Scientist: The target is a HicA family toxin from a type II toxin-antitoxin system of Alphaproteobacteria. Our antibody Fv starts on a site made of helix, strand and loop.

The target sequence is MSRKEFDASRMRRMKRIAGRYGLTILTAEKLKVLGQPGGHALRHDETFKIVYGDVPKPFSASLDDIEAYLEKLEAGEA

The starting Fv is VH: QVQLVQSGGGVVQPGRSLKLSCLASGYTISDYQMNWVKQRPGRGLEWIGRISRGKGITHYNQDFKDRFTISRDKSKNTLYLQMNSLRPEDTAVYYCARFDEGLLDDWGQGTLVTVSS VL: DIQMTQSPSTLSASVGDRVTITCKASENIQTFLSWYQQKPGKAPKLLIYGATSLQTGVPSRFSGSGSGTDFTLTISSLQPDDFATYYCGQTGNPLLTFGQGTKVEVK

Co-folded model of the target and the binder:
Amino acid sequence: MSRKEFDASRMRRMKRIAGRYGLTILTAEKLKVLGQPGGHALRHDETFKIVYGDVPKPFSASLDDIEAYLEKLEAGEA
Amino acid sequence: QVQLVQSGGGVVQPGRSLKLSCLASGYTISDYQMNWVKQRPGRGLEWIGRISRGKGITHYNQDFKDRFTISRDKSKNTLYLQMNSLRPEDTAVYYCARFDEGLLDDWGQGTLVTVSS
Amino acid sequence: DIQMTQSPSTLSASVGDRVTITCKASENIQTFLSWYQQKPGKAPKLLIYGATSLQTGVPSRFSGSGSGTDFTLTISSLQPDDFATYYCGQTGNPLLTFGQGTKVEVK
Repeated sequence: MSRKEFDASRMRRMKRIAGRYGLTILTAEKLKVLGQPGGHALRHDETFKIVYGDVPKPFSASLDDIEAYLEKLEAGEA
Repeated sequence: QVQLVQSGGGVVQPGRSLKLSCLASGYTISDYQMNWVKQRPGRGLEWIGRISRGKGITHYNQDFKDRFTISRDKSKNTLYLQMNSLRPEDTAVYYCARFDEGLLDDWGQGTLVTVSS
Repeated sequence: DIQMTQSPSTLSASVGDRVTITCKASENIQTFLSWYQQKPGKAPKLLIYGATSLQTGVPSRFSGSGSGTDFTLTISSLQPDDFATYYCGQTGNPLLTFGQGTKVEVK
């Protein structure tokens, strides 16, 4: 499995988890917005407000940070 | 290969109802937010509304919220637009479109609805 | 609602011309702007997303620029396949809106 295939598979899995909680993963570089290189944010599907990754700066979450946030949501299902 | 195949259009009289269908292939429709877009002949694009992934919460353009309802059937992988109390100005091509990461990246072929007496 | 205003409404051009189409949003939408191409009888086709990123399979003669409220689609050297209607559309607000369209036609 190439690095590209591994990263694509990871992203697909993370998008599915985010979708369960009504969230979309946004990538600063893909959207050409101000942020850290390779930075991300989570956006609420209904309000389009940023839920995570905009502190201290827009799109400041790494993909690892997003994954940890989503894992915390799964673990805290109550 | 991802694809949206639309059906259910036709000619109807004012005041009648019509239900449009949009069948998805190559992906699970409930994993994406799905949209309907209207285009009157010779006119631009007008967003009708959307159904969110997961819980299926709907959001509408105010101009359509009273008469149009978006739904989906996960078991048939199909998106629907129920149009009620049709008027001549509803004559248009209707597109379904997938919303992925803020992008309308996959569009159905369009369905013509003609409302005339 | 965020209003999207395109200019011009119609543009006459010849093969080889540099074509520029502008789109202005009534509010800051950052880079949540896409450009679509539509030919008669066909669905819109996504060309550019995130204001500047080319969709897969789109020729490099297409480019987008801008952020905030002012956006531009440029075709560096118009080809016969590029005669079509172009729309901008914003996805920075839950109420999606489109420009009125720009028809690029043969001079």

Colleague: Structures and outcomes here are all computed, so any change in binding is a prediction, not a measurement. Numbering is sequential along each chain. Binder residues carry VH or VL, and unlabelled residues are the target's.

Scientist: VH F99, in CDR-H3, rests against F48. What does VH F99L do?

Colleague: It is predicted to bind better and becomes the working design. The leucine only grazes F48, while VH E101 gives up a salt bridge to K15 and reaches I25, L26 and the T27 backbone. The smaller side chain may let the loop settle against that strand.

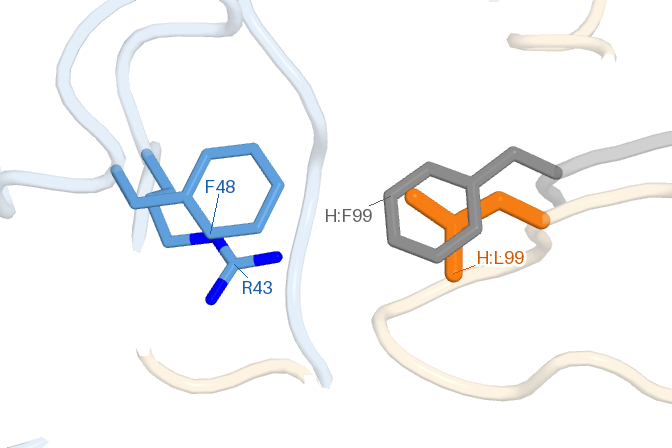
VH F99L near target R43 and F48, with the old side chain gray, the new one orange and target residues blue. Only one of the repeated predictions is pictured each time, with dashes for its possible hydrogen bonds; some don't hold up in repeat predictions, and the text doesn't count them.

Scientist: And VL P94S, where the CDR-L3 proline lies against E46, T47 and F48?

Colleague: The prediction is essentially unchanged, so proline stays. Serine still meets T47 and F48, suggesting the ring is dispensable.

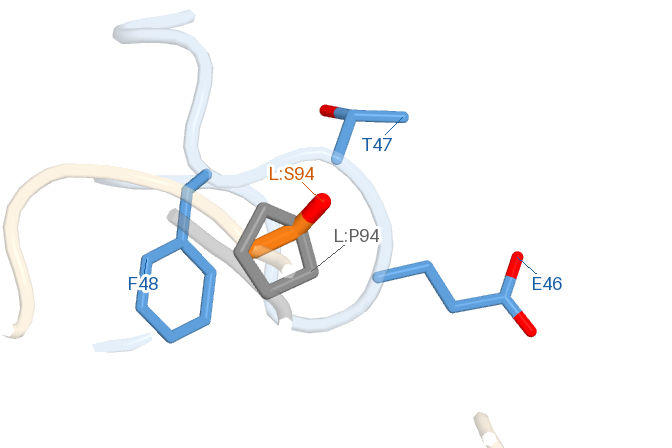
VL P94S with target E46, T47 and F48.

Scientist: Next is VH D31V with VH G102Y. The aspartate just brushes R16, and the glycine R43.

Colleague: The modelled interface improves, and both swaps carry forward. The valine makes no lasting contact, but the tyrosine covers L26 and hydrogen-bonds to the T27 backbone. Covering a hydrophobic side chain plausibly helps, though neither swap is tested alone.

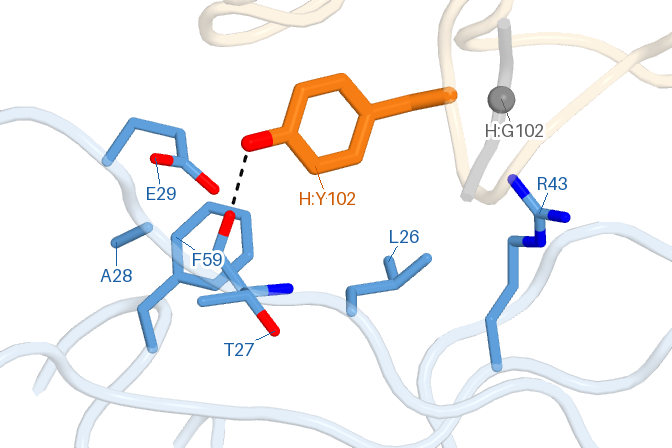
VH G102Y with target L26, T27 and R43.

Scientist: What about VH E101I with VL T31Y? The glutamate touches I25 and L26 and bonds to the T27 and R43 backbone-or-side-chain groups nearby, while the threonine hardly reaches F59.

Colleague: That design comes out behind in the prediction. The tyrosine meets L31 and F59, but the isoleucine rests only on T24. Losing the glutamate's hydrogen bonds may outweigh the new packing.

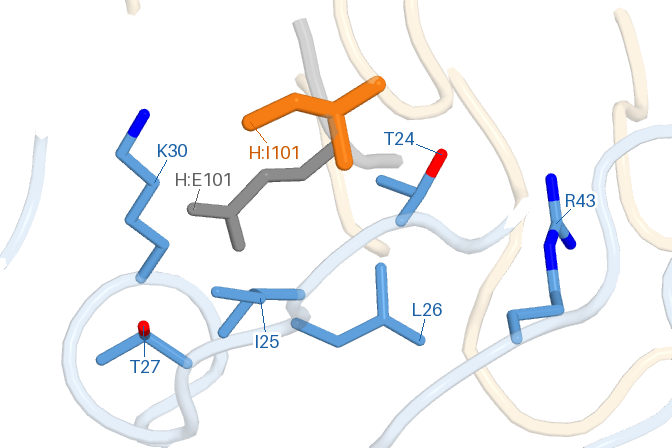
VH E101I with target T24, I25, L26 and T27.

Scientist: Take VH Y102W with VL G92P. The tyrosine holds L26 and T27, and the glycine skims F48.

Colleague: Predicted binding is far worse. Tryptophan spreads over L26, L31, R43 and F48 but lacks the T27 bond, and proline still skims F48. Either the larger ring or a stiffened CDR-L3 could be responsible.

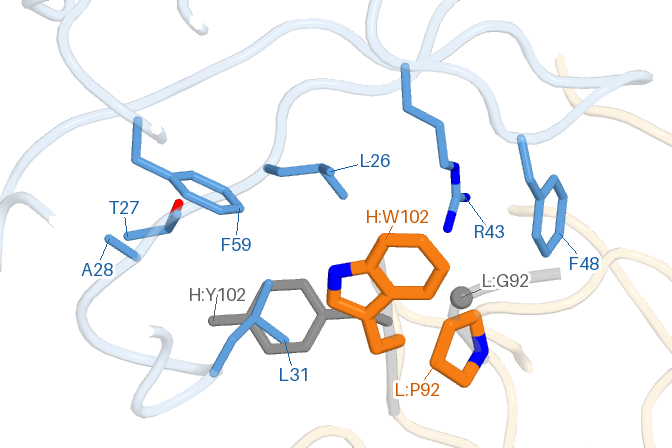
VH Y102W and VL G92P with target L26, T27, L31, R43 and F48.

Scientist: Now VH K55R with VL T31I. The CDR-H2 lysine has no stable partner, and the CDR-L1 threonine is barely at F59.

Colleague: This pair comes out ahead in the prediction and joins the working design. Arginine lies along R20, Y21 and G22, while isoleucine meets the hydrophobic V33 and L34. Both add packing, so the credit can't be assigned.

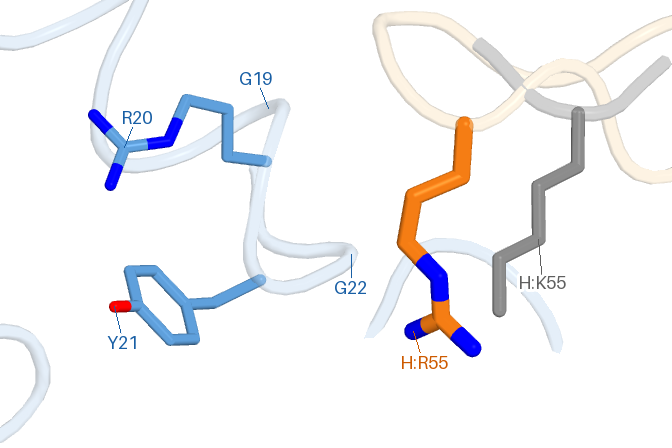
VH K55R with target R20, Y21 and G22.

Scientist: How about VH R53T with VH Y102N? The arginine hydrogen-bonds to the K15 and L23 backbones, and the tyrosine now sits against L26, L31 and R43.

Colleague: The modelled interface deteriorates. Threonine bonds to D45 and the G19 backbone, and asparagine to R43, but these polar contacts may not repay uncovering the leucines.

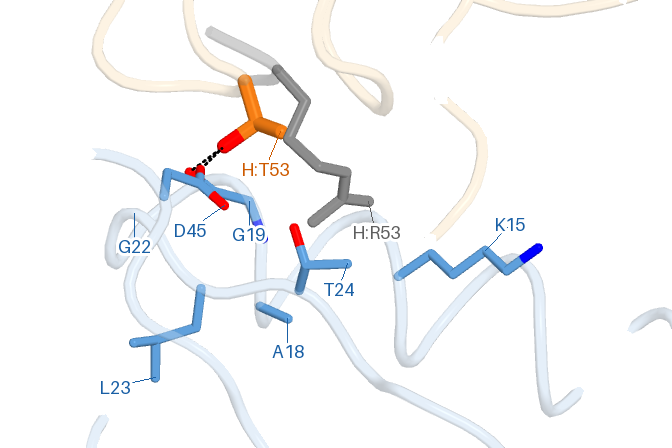
VH R53T with target K15, G19, L23 and D45.

Scientist: Then VH E101I with VL N93I. The glutamate touches L26, bonds to T27 and R43, and now forms a salt bridge with K30. The asparagine grazes F48.

Colleague: It falls far behind in the prediction. VH I101 keeps only its backbone bond to R43, and VL I93 gains nothing. VH D100 loses K30 too, so leaving that lysine without its acidic partners is a likely cost.

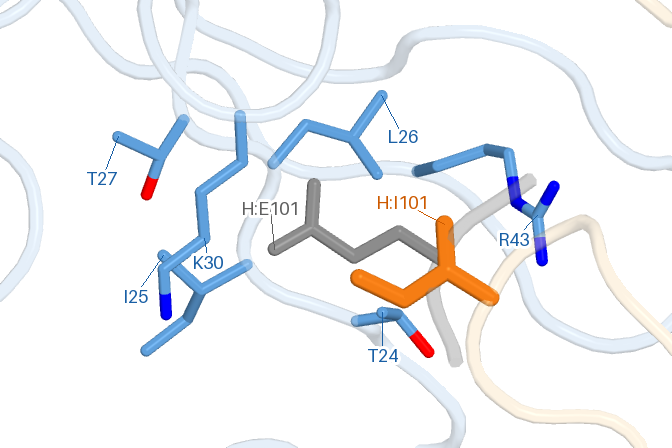
VH E101I with target L26, T27, K30 and R43.

Scientist: What of VH Q33L with VH R53A? The CDR-H1 glutamine leans on D45 and bonds to its backbone, and the arginine bonds to K15 and L23.

Colleague: Predicted binding holds level, and the working design stays. Leucine fits against D45 and F48, while alanine hardly reaches G19 and D45. Either the arginine's bonds matter little or the leucine compensates.

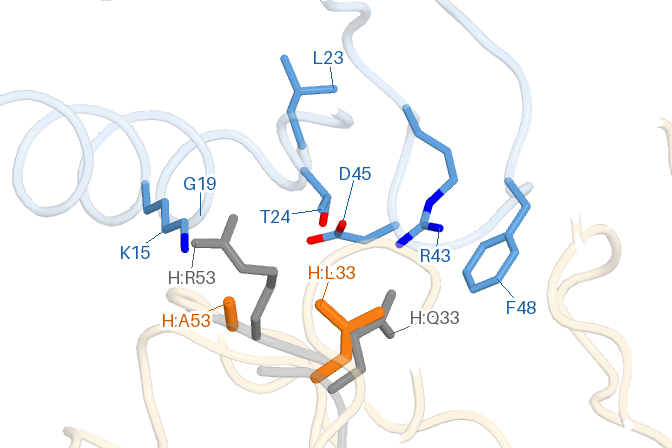
VH Q33L and VH R53A with target K15, L23, D45 and F48.

Scientist: And VL S53M with VL G92I? The CDR-L2 serine touches K32 and bonds to the L31 backbone, while the glycine skims F48.

Colleague: There is no real change in the prediction, so neither is kept. Methionine trades the hydrogen bond for packing on K30, perhaps evenly, and isoleucine remains marginal at F48.

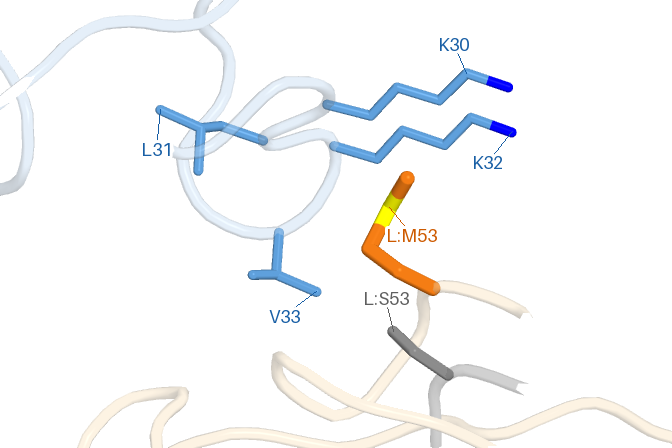
VL S53M with target K30, L31 and K32.

Scientist: Suppose VH Q33Y alone replaces the glutamine that sits against D45 and bonds to its backbone.

Colleague: The modelled interface deteriorates sharply. Tyrosine bonds to D45, but VH R55 leaves R20 and Y21, and VH Y102 leaves R43. Since leucine is tolerated in its pairing, the ring is probably too bulky here.

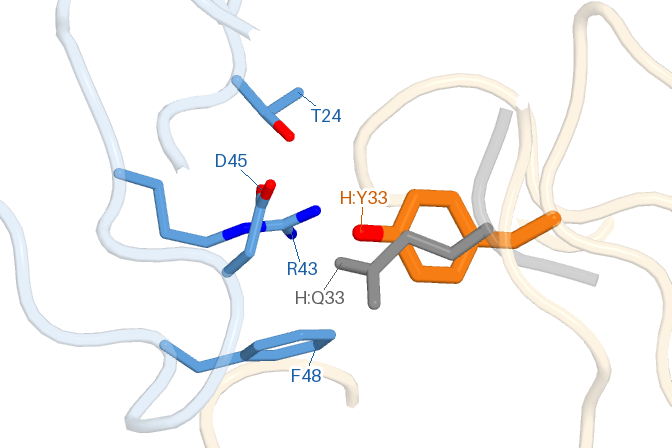
VH Q33Y with target R43, D45 and F48.

Scientist: Next, VH R53L with VH G54A. The arginine has its bonds to the K15 and L23 backbones, and the glycine brushes G19.

Colleague: This is predicted to bind worse. Alanine settles on G19, but leucine finds no steady partner. The lost bonds aren't a full explanation, as VH A53 also lacks them. Replacing glycine might constrain the loop.

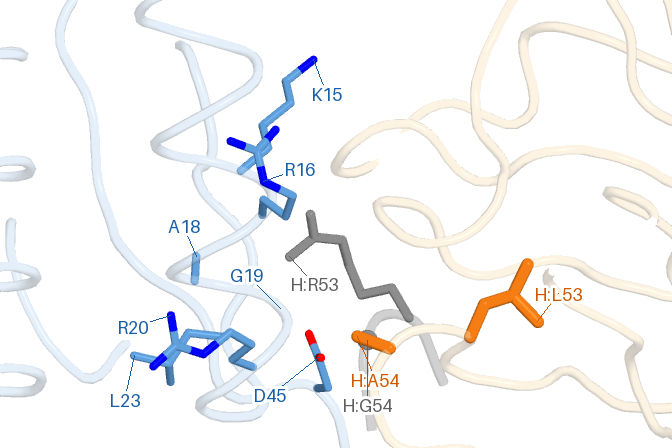
VH R53L and VH G54A with target K15, G19 and L23.

Scientist: What about VH S52N with VH D100H? The serine is just within reach of D45, and the aspartate pairs with K30.

Colleague: The prediction comes out even, and the working design stands. Asparagine bonds to the D45 backbone, while histidine disengages from the target. The new bond may offset the salt bridge, or that bridge may contribute little.

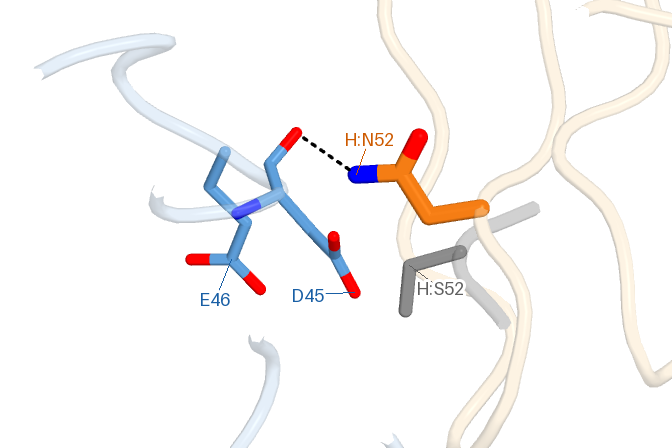
VH S52N with target D45 and E46.

Scientist: Consider VH D100E with VL G50F. The aspartate has that K30 salt bridge, and the CDR-L2 glycine grazes V33.

Colleague: It is predicted to bind much worse. Glutamate misses K30 despite keeping the charge, and phenylalanine presses on K30 and L31. Because VH H100 loses the bridge without a net penalty, I suspect crowding by the ring, though the swaps aren't separated.

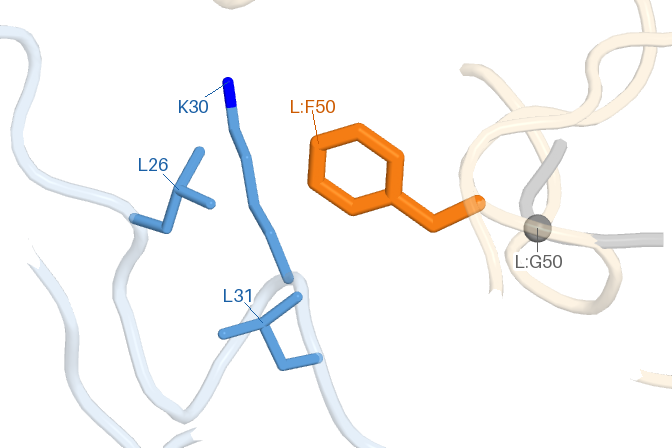
VL G50F with target L26, K30 and L31.

Scientist: And VH R50H with VL F32H? The arginine lies against F48, and the phenylalanine now hardly touches L31.

Colleague: The modelled interface is about as good as before, so neither carries forward. VH H50 loses F48, and VL H32 stays marginal. VH H59 gains a bond to E46, which may compensate.

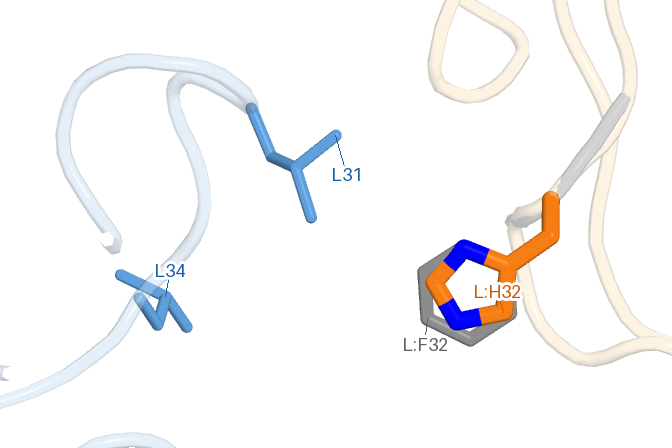
VL F32H with target L31 and L34.

Scientist: How does VH D100L with VH E101N fare? Both acids pair with K30, and the glutamate also engages L26, T27 and R43.

Colleague: It comes out behind in the prediction. Leucine has no lasting contact, and asparagine rests on T24 and L26 without the glutamate's bonds. Again, K30 loses both salt bridges, which probably hurts.

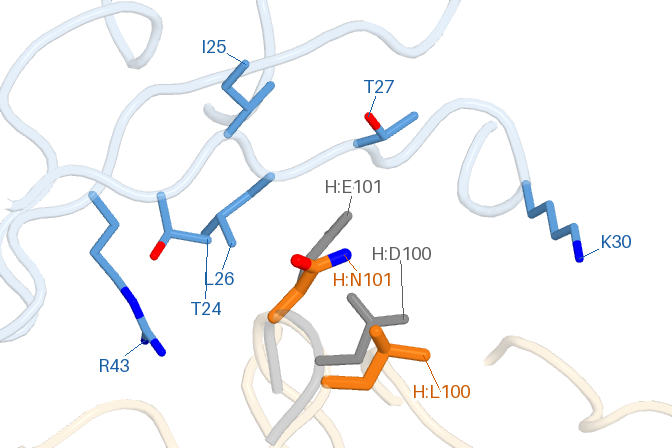
VH E101N and VH D100L with target T24, L26, T27 and K30.

Scientist: Which design is best overall?

Colleague: The one combining VH D31V, VH K55R, VH F99L, VH G102Y and VL T31I. It is predicted to bind far better than the start, with moderate confidence in the modelled interface.

Its sequences are VH: QVQLVQSGGGVVQPGRSLKLSCLASGYTISVYQMNWVKQRPGRGLEWIGRISRGRGITHYNQDFKDRFTISRDKSKNTLYLQMNSLRPEDTAVYYCARLDEYLLDDWGQGTLVTVSS VL: DIQMTQSPSTLSASVGDRVTITCKASENIQIFLSWYQQKPGKAPKLLIYGATSLQTGVPSRFSGSGSGTDFTLTISSLQPDDFATYYCGQTGNPLLTFGQGTKVEVK

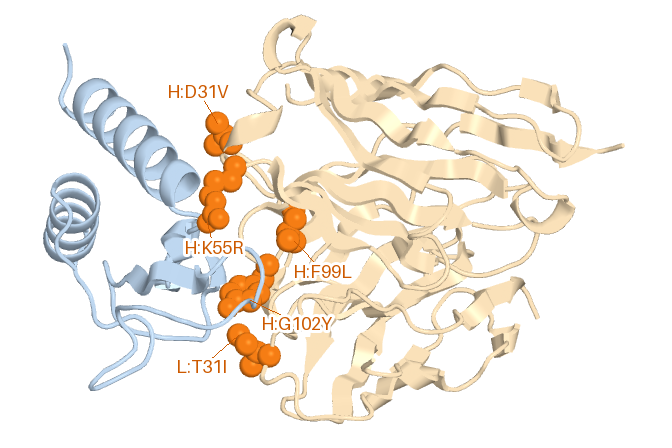
The whole final complex, with the target pale blue, the binder pale orange and side chains that differ from the start as orange spheres.

Scientist: So what does this target want from a binder?

Colleague: The predictions favor a CDR-H3 that combines charge with hydrophobic cover: VH E101 to engage K30 and the T27 backbone, VH Y102 over L26, L31 and R43, and leucine rather than phenylalanine at VH 99. Around it, they favor arginine at VH 55 along R20 to G22, isoleucine at VL 31 against V33 and L34, and a medium-sized side chain at VH 33 beside D45.

They argue most clearly against tyrosine at VH 33. Every design replacing VH E101 or VH Y102 also falls behind in the prediction, as does the one with phenylalanine at VL 50, although all of these carry a second swap.